# Tuning a minibinder against DsrE

The target is the sulfur reduction protein DsrE from Pseudomonadota: MKTVLSLAAASLAFASPSAVLAQEEEMEEVVVTSDMEFPDDAVWMHSFDAYESEAGKPNGAFRRALSFIRAMEAEGVDPERVKVAIVVHGPAVFDVVNDARYGEKYEGETNQAYNNIAQLIGYGAEIWVCGVAAKYHGVGNAHLLDGVRMAPSGTVAHAELQRRGFGLNAY

The starting design is a 63-residue minibinder: QYEKFVEENGLSEKTKKKYKKLTEEEKQVLYETIDSLSPALRKIFKRNLPKVIEFYEKRNKQR

Predicted starting complex, target first:
């Protein structure tokens, strides 16, 4: 009898769907708000470093750059005061080439970074490729997607961006 | 939806020709992207939209 009541009260989930809903609502109702202040006259210049590439997947650094742009706007920062650049090196050079060259590296795959790069172009972001890494990987200028530019090297690209006031985010 | 998109975004004749060459999926992505943007981001994105359309159009030539 008590065992049946325990099963009927294990029907607690049954007799008390509110407990399950309260659990979900409590988790869904966790509040996060920022304490950060943003001066109206600040200009935010931020560079990202793209090193990693995963076959058939979007590039994580491109997604972080897009997330940064949207997070700044969500805080009320004027998007005209937000400047983004990305320096691409290492295996990530393959994430900025046409599908033919991408498929030579990652057989059976097409470049999955296209939509993110299109959005970055739409936001006026700069995308620079390390010429040293490109040469090492057999990636020439003709392989690069439109709107992506070749730099002498990743270190030169970062130095030139920093000279213009871009801060590197290690994130 | 084509004529509305072209009118709303002020596409030049050159850009309209390239937009026509985009796949239906690419057109939908562009529409959804622009529709989701705040007015301030939309202004920036529209300013660069010819480059974005050309970017997709060049991908399609290589397929």
């Amino acid at each position: 009898m008590k065992t049946v009541l325990s099963l009927a009260a294990a029907s607690l989930a049954f007799a008390s769907p509110s407990a399950v809903l309260a659990q979900e609502e409590e988790m869904e109702e966790v509040v996060v708000t920022s304490d950060m202040e943003f001066p109206d006259d600040a200009v935010w210049m931020h560079s990202f470093d793209a090193y990693e590439s995963e076959a058939g997947k979007p590039n994580g650094a491109f997604r972080r750059a897009l997330s940064f742009i949207r997070a700044m706007e969500a805080e009320g920062v004027d998007p005209e005061r937000v400047k983004v650049a990305i320096v691409v090196h290492g295996p990530a050079v393959f994430d900025v080439v046409n599908d033919a060259r991408y498929g030579e590296k990652y057989e059976g795959e097409t470049n999955q970074a296209y939509n993110n790069i299109a959005q970055l172009i739409g936001y006026g972001a700069e995308i620079w490729v390390c010429g040293v890494a490109a040469k090492y990987h057999g990636v020439g200028n003709a392989h690069l997607l439109d709107g992506v530019r070749m730099a002498p090297s990743g270190t030169v690209a970062h130095a030139e961006l920093q000279r213009r006031g871009f801060g590197l985010n290690a994130y | 939806q084509y004529e509305k998109f072209v009118e709303e975004n002020g596409l030049s004749e050159k850009t309209k020709k390239k937009y026509k060459k985009l796949t239906e999926e690419e057109k939908q992505v562009l529409y959804e992207t622009i529709d989701s943007l705040s007015p301030a981001l939309r202004k920036i994105f529209k300013r660069n939209l010819p480059k974005v359309i050309e970017f997709y159009e060049k991908r399609n030539k290589q397929r």

The binder's fourth helix lies across a target helix carrying Tyr114, Ala118, Ile121, Gly122 and Tyr123. Target residues Glu73, Pro79 and Glu80 flank this largely nonpolar strip at one end, and Asp99, Leu145 and Asp146 at the other. Below, residues numbered up to 63 are the binder's, and higher numbers are the target's.

All structures and binding outcomes here are computed, not measured. Each design adds one mutation to the best design so far.

## 1. Lysine in place of Arg59

Arg59, late in helix 4, forms a salt bridge with target Asp99, hydrogen-bonds to the Asn111 backbone and rests on Tyr114. Were the binder to take on lysine, the predicted result would be no real change in binding. Lysine keeps only the Tyr114 contact, which suggests that arginine's polar links add little net benefit. The starting design stays.

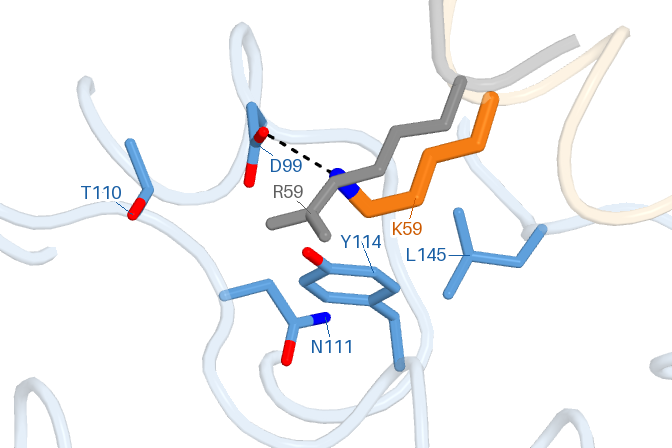
Lysine (orange) replaces Arg59 (gray) near target Asp99, Asn111 and Tyr114 (blue). Only one of the repeated predictions is pictured each time, with dashes for its possible hydrogen bonds; the discussion ignores those that don't recur across predictions.

## 2. Serine in place of Ala40

Ala40, early in helix 4, touches target Pro79. Modeling suggests that, with serine, the binder retains its affinity. Serine is also small and makes the same contact, so Ala40 stays.

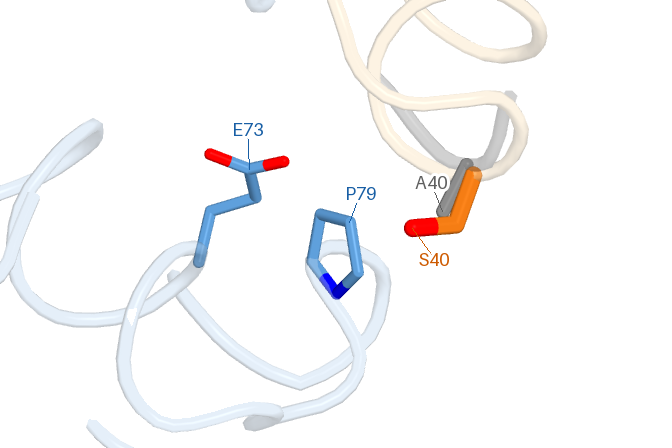
Serine replaces Ala40 near target Glu73 and Pro79.

## 3. Glutamate in place of Gln28

Gln28, in helix 3, has no lasting contact with the target. Given glutamate, the model expects essentially unaltered binding. The new charge finds no partner either, and the mutation is dropped.

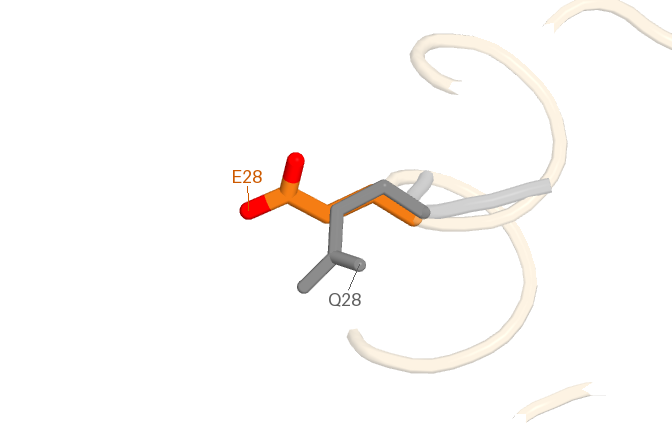
Glutamate replaces Gln28, with no target residue close enough to show.

## 4. Glycine in place of Ile44

Ile44, in helix 4, lies against target Pro79, Glu80 and Tyr123. If this mutation were made, predicted binding would probably be about the same. Glycine only grazes Gly122, but binder Ser38 gains contacts with Glu73, and Leu41 reaches Ile69. These gains may offset the missing side chain. Ile44 is kept.

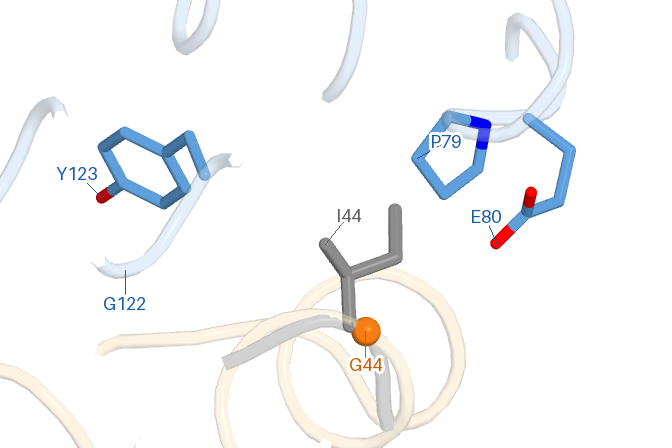
Glycine replaces Ile44 near target Pro79, Glu80, Gly122 and Tyr123.

## 5. Leucine in place of Phe45

Phe45, in helix 4, covers target Gly122 and Tyr123. Were the binder to take on leucine, the predicted result would be weaker binding. Leucine still meets Gly122 but loses Tyr123, probably because it lacks the ring's reach and flat face. Phe45 stays.

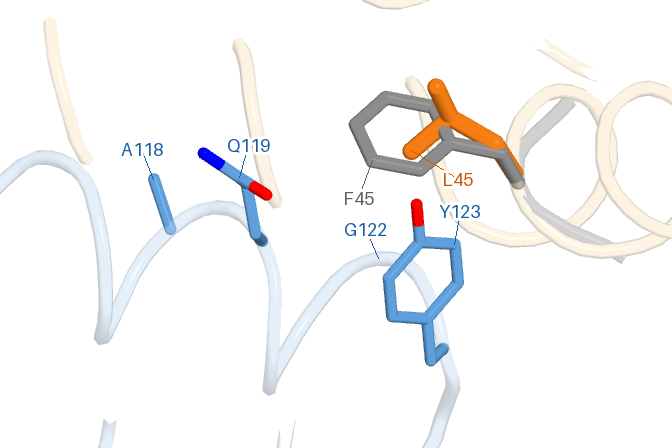
Leucine replaces Phe45 near target Gly122 and Tyr123.

## 6. Tyrosine in place of Phe45

The same ring over Gly122 and Tyr123 now receives a hydroxyl. Modeling suggests that the binder keeps its affinity. Tyrosine holds both contacts, consistent with a preference for an aromatic ring, although binder Arg59 loses its bond to Asn111. Phenylalanine remains.

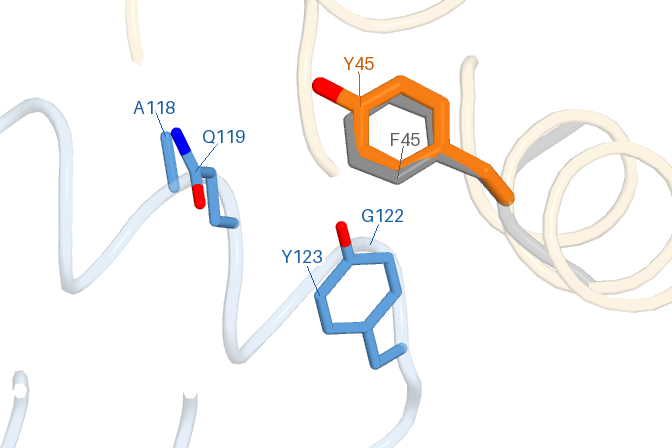
Tyrosine replaces Phe45 near target Gly122 and Tyr123.

## 7. Glycine in place of Ala40

This mutation removes the methyl group beside target Pro79. Given glycine, the model expects much the same binding. The contact nearly vanishes, so it probably contributes little. Alanine is retained.

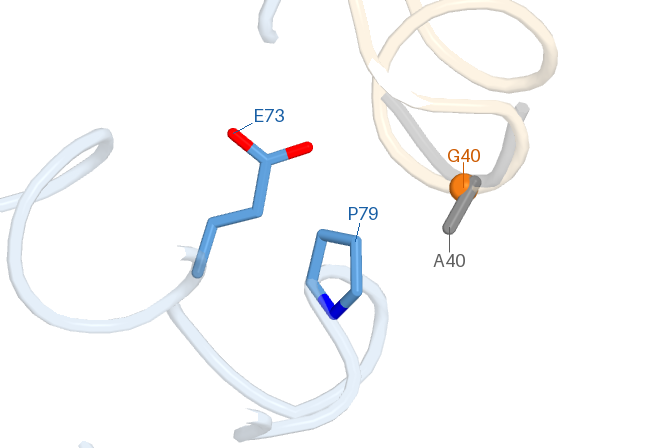
Glycine replaces Ala40 near target Glu73 and Pro79.

## 8. Glutamine in place of Lys18

Lys18, in helix 2, does not engage the target. If it became glutamine, computed binding would probably be unaffected. Glutamine also stays out of the interface and is not carried forward.

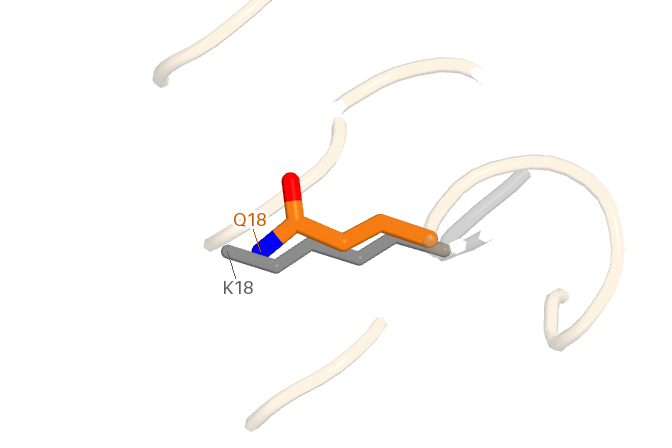
Glutamine replaces Lys18, with no target residue close enough to show.

## 9. Valine in place of Phe55

Phe55, in helix 4, nestles among target Tyr114, Ile117, Ala118, Ile121, Leu145 and Asp146. Were the binder to take on valine, the expected result would be reduced binding. Valine reaches only Ala118, Ile121 and Leu145, and likely underfills this mostly hydrophobic patch. New contacts from binder Glu54, Tyr56 and Lys58 apparently cannot compensate. Phe55 stays.

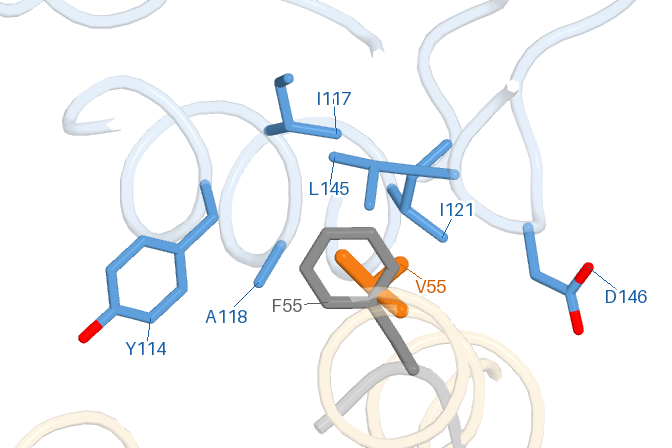
Valine replaces Phe55 among target Tyr114, Ile117, Ala118, Ile121, Leu145 and Asp146.

## 10. Tyrosine in place of Val52

Val52, midway along helix 4, touches target Ile121. Modeling suggests that, with tyrosine, the binder loses affinity. The ring contacts Ala118 instead, perhaps because it is too bulky for valine's place against Ile121. Valine is kept.

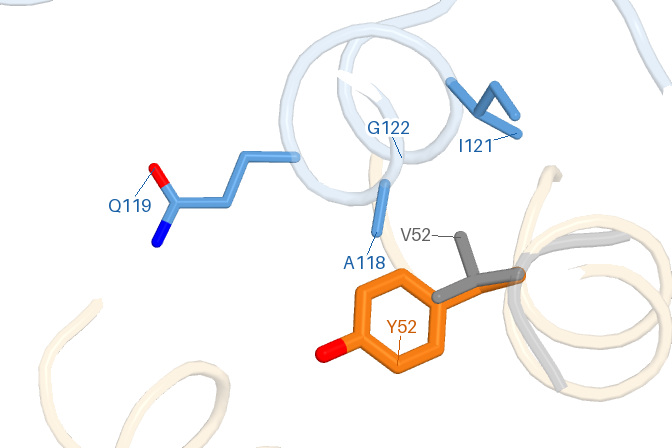
Tyrosine replaces Val52 near target Ala118 and Ile121.

## 11. Asparagine in place of Arg63

Arg63, the binder's C-terminal residue, just brushes target Asp99. Given asparagine, the model expects roughly unaltered binding. Asparagine hydrogen-bonds to Asp99, but a bond at a presumably mobile chain end may be worth little. Arg63 remains.

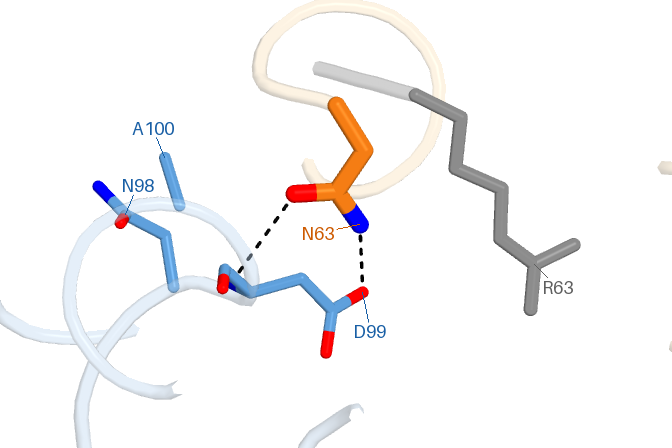
Asparagine replaces Arg63 near target Asn98, Asp99 and Ala100.

## 12. Tyrosine in place of Glu54

Glu54, in helix 4, sits close to target Asp146, and both are negatively charged. If this mutation were made, predicted binding would probably hold steady. Tyrosine removes the like-charge pairing and leans on Asp146, so the contacts don't explain the lack of gain. The starting sequence is still the best design so far.

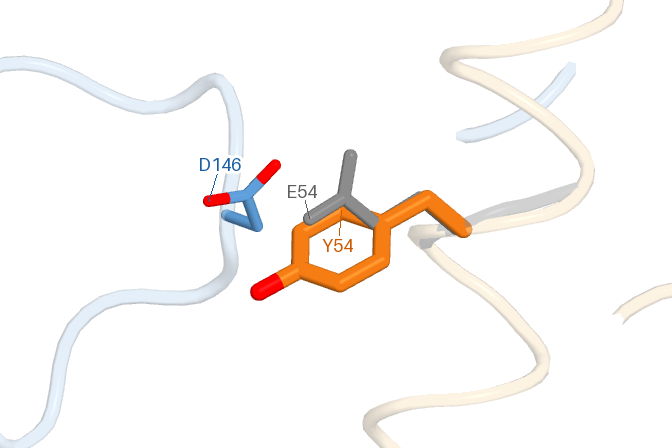
Tyrosine replaces Glu54 near target Asp146.

## 13. Tyrosine in place of Arg59

Arg59 still links target Asp99, Asn111 and Tyr114. Were the binder to take on tyrosine, the predicted result would be an improvement in binding.

Tyrosine hydrogen-bonds to Asp99 and lies against Asp99, Tyr114 and Leu145. Elsewhere, binder Glu26 gains a hydrogen bond and packing with Tyr114, and Leu41 meets Ile69. Since lysine gives up the salt bridge at no apparent cost, the likely advantage is a rigid ring that adds nonpolar contact while keeping a polar tip. This becomes the best design so far.

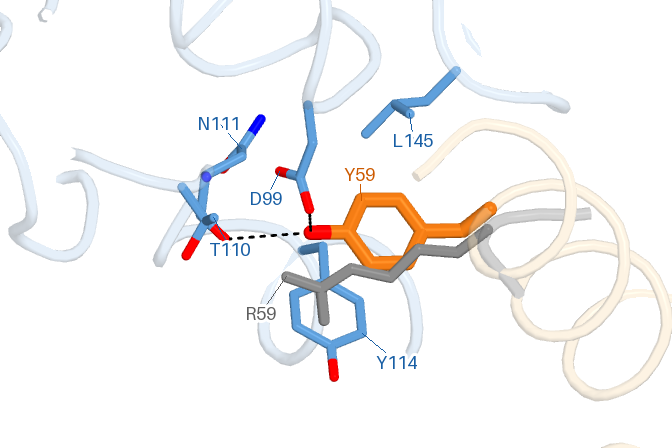
Tyrosine replaces Arg59 near target Asp99, Tyr114 and Leu145.

## 14. Tryptophan in place of Leu41

In the Tyr59 design, Leu41 of helix 4 touches target Ile69, Glu73, Pro79 and Tyr123. Modeling suggests that, with tryptophan, the binder gains affinity.

Tryptophan keeps those contacts, adds Met72 and Val82, and hydrogen-bonds to the Val77 backbone. The indole probably fills space that leucine leaves empty, and its NH offers a donor that leucine's side chain lacks. Binder Glu25 and Thr33 also gain hydrogen bonds to Asn115 and Gln119, respectively, and Leu37 meets Arg70, while Ile44 loses Tyr123. The best design so far now carries Trp41 and Tyr59.

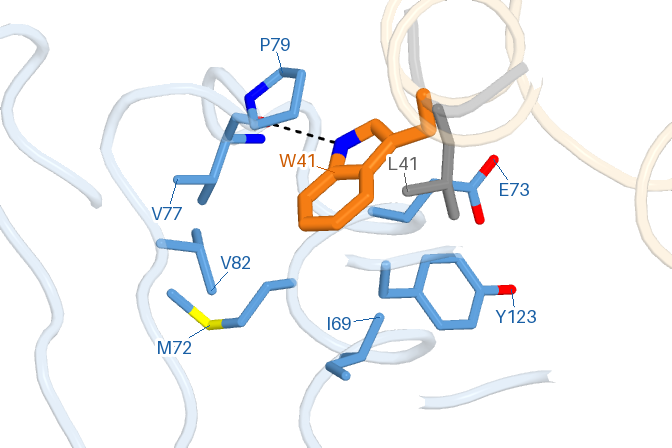
Tryptophan replaces Leu41 among target Ile69, Met72, Glu73, Val77, Pro79, Val82 and Tyr123.

## 15. Histidine in place of Phe55

Phe55 occupies the patch around target Ile117, Ala118, Ile121 and Leu145. Given histidine, the model expects about the same binding. Histidine keeps these contacts and hydrogen-bonds to the backbones of Tyr114 and Asp146, though binder Leu37 and Ser38 lose some contact with Glu73. A flat ring with polar bonds may stand in for phenylalanine in a way valine cannot. Phe55 stays.

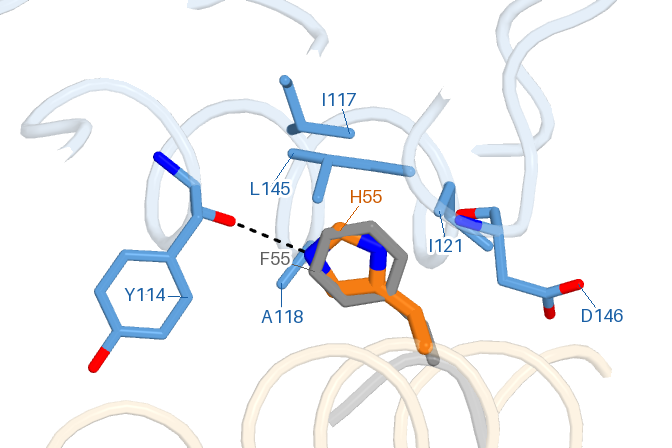
Histidine replaces Phe55 among target Tyr114, Ile117, Ala118, Ile121, Leu145 and Asp146.

## 16. Alanine in place of Lys61

Lys61, near the end of helix 4, has no stable target partner. If it became alanine, modeled binding would probably be untouched. Alanine has no partner either, and lysine is kept.

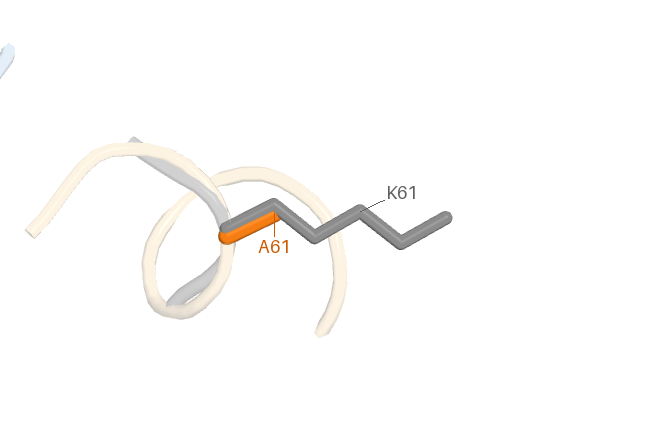
Alanine replaces Lys61, with no target residue close enough to show.

## 17. Leucine in place of Val29

Val29, in helix 3, rests against target Gln119. Were the binder to take on leucine, the expected result would be little change in binding. Leucine shifts to Asn115, while the hydrogen bonds from binder Glu25 to Asn115 and from the Ser36 backbone to Arg70 disappear. This looks like an even trade, and Val29 remains.

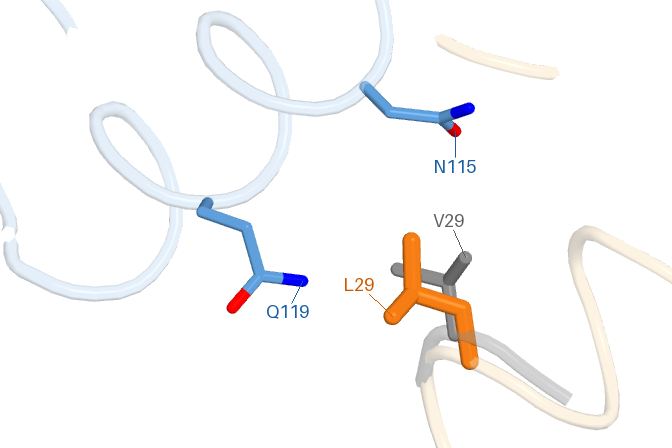
Leucine replaces Val29 near target Asn115 and Gln119.

## 18. Threonine in place of Ser38

Ser38, in the loop before helix 4, hydrogen-bonds to target Glu73 through both backbone and side chain. Modeling suggests that, with threonine, the binder retains its affinity. The backbone bond and packing survive, while the side-chain bond and binder Leu37's contact with Glu73 go, apparently at little cost. Ser38 stays.

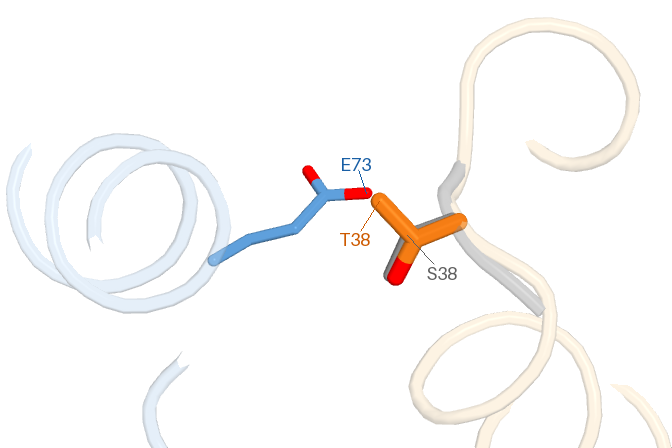
Threonine replaces Ser38 near target Glu73.

## The best design and what DsrE wants

The best design overall has tryptophan in place of Leu41 and tyrosine in place of Arg59. It is predicted to bind better than the start, with a confidently modeled interface.

Its sequence is: QYEKFVEENGLSEKTKKKYKKLTEEEKQVLYETIDSLSPAWRKIFKRNLPKVIEFYEKYNKQR

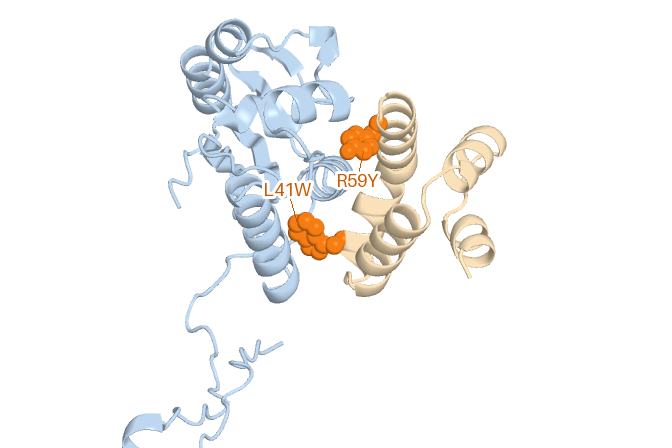
The final complex shows DsrE in pale blue and the binder in pale orange, with Trp41 and Tyr59 as orange spheres.

The predictions favor a row of aromatic side chains along binder helix 4. Position 41 does best with tryptophan, reaching target Met72 and Val82, and position 59 with tyrosine, spanning Asp99, Tyr114 and Leu145. Both combine broad packing with a hydrogen bond. Between them, position 45 suits phenylalanine or tyrosine over Gly122 and Tyr123, position 55 suits phenylalanine or histidine, and position 52 suits a compact valine against Ile121.

The mutations tried at the rim or away from the interface make little predicted difference, even when they add a hydrogen bond or remove a like charge. The changes to avoid, according to the models, are swapping the rings at 45 and 55 for smaller aliphatic side chains and putting a bulky ring at 52.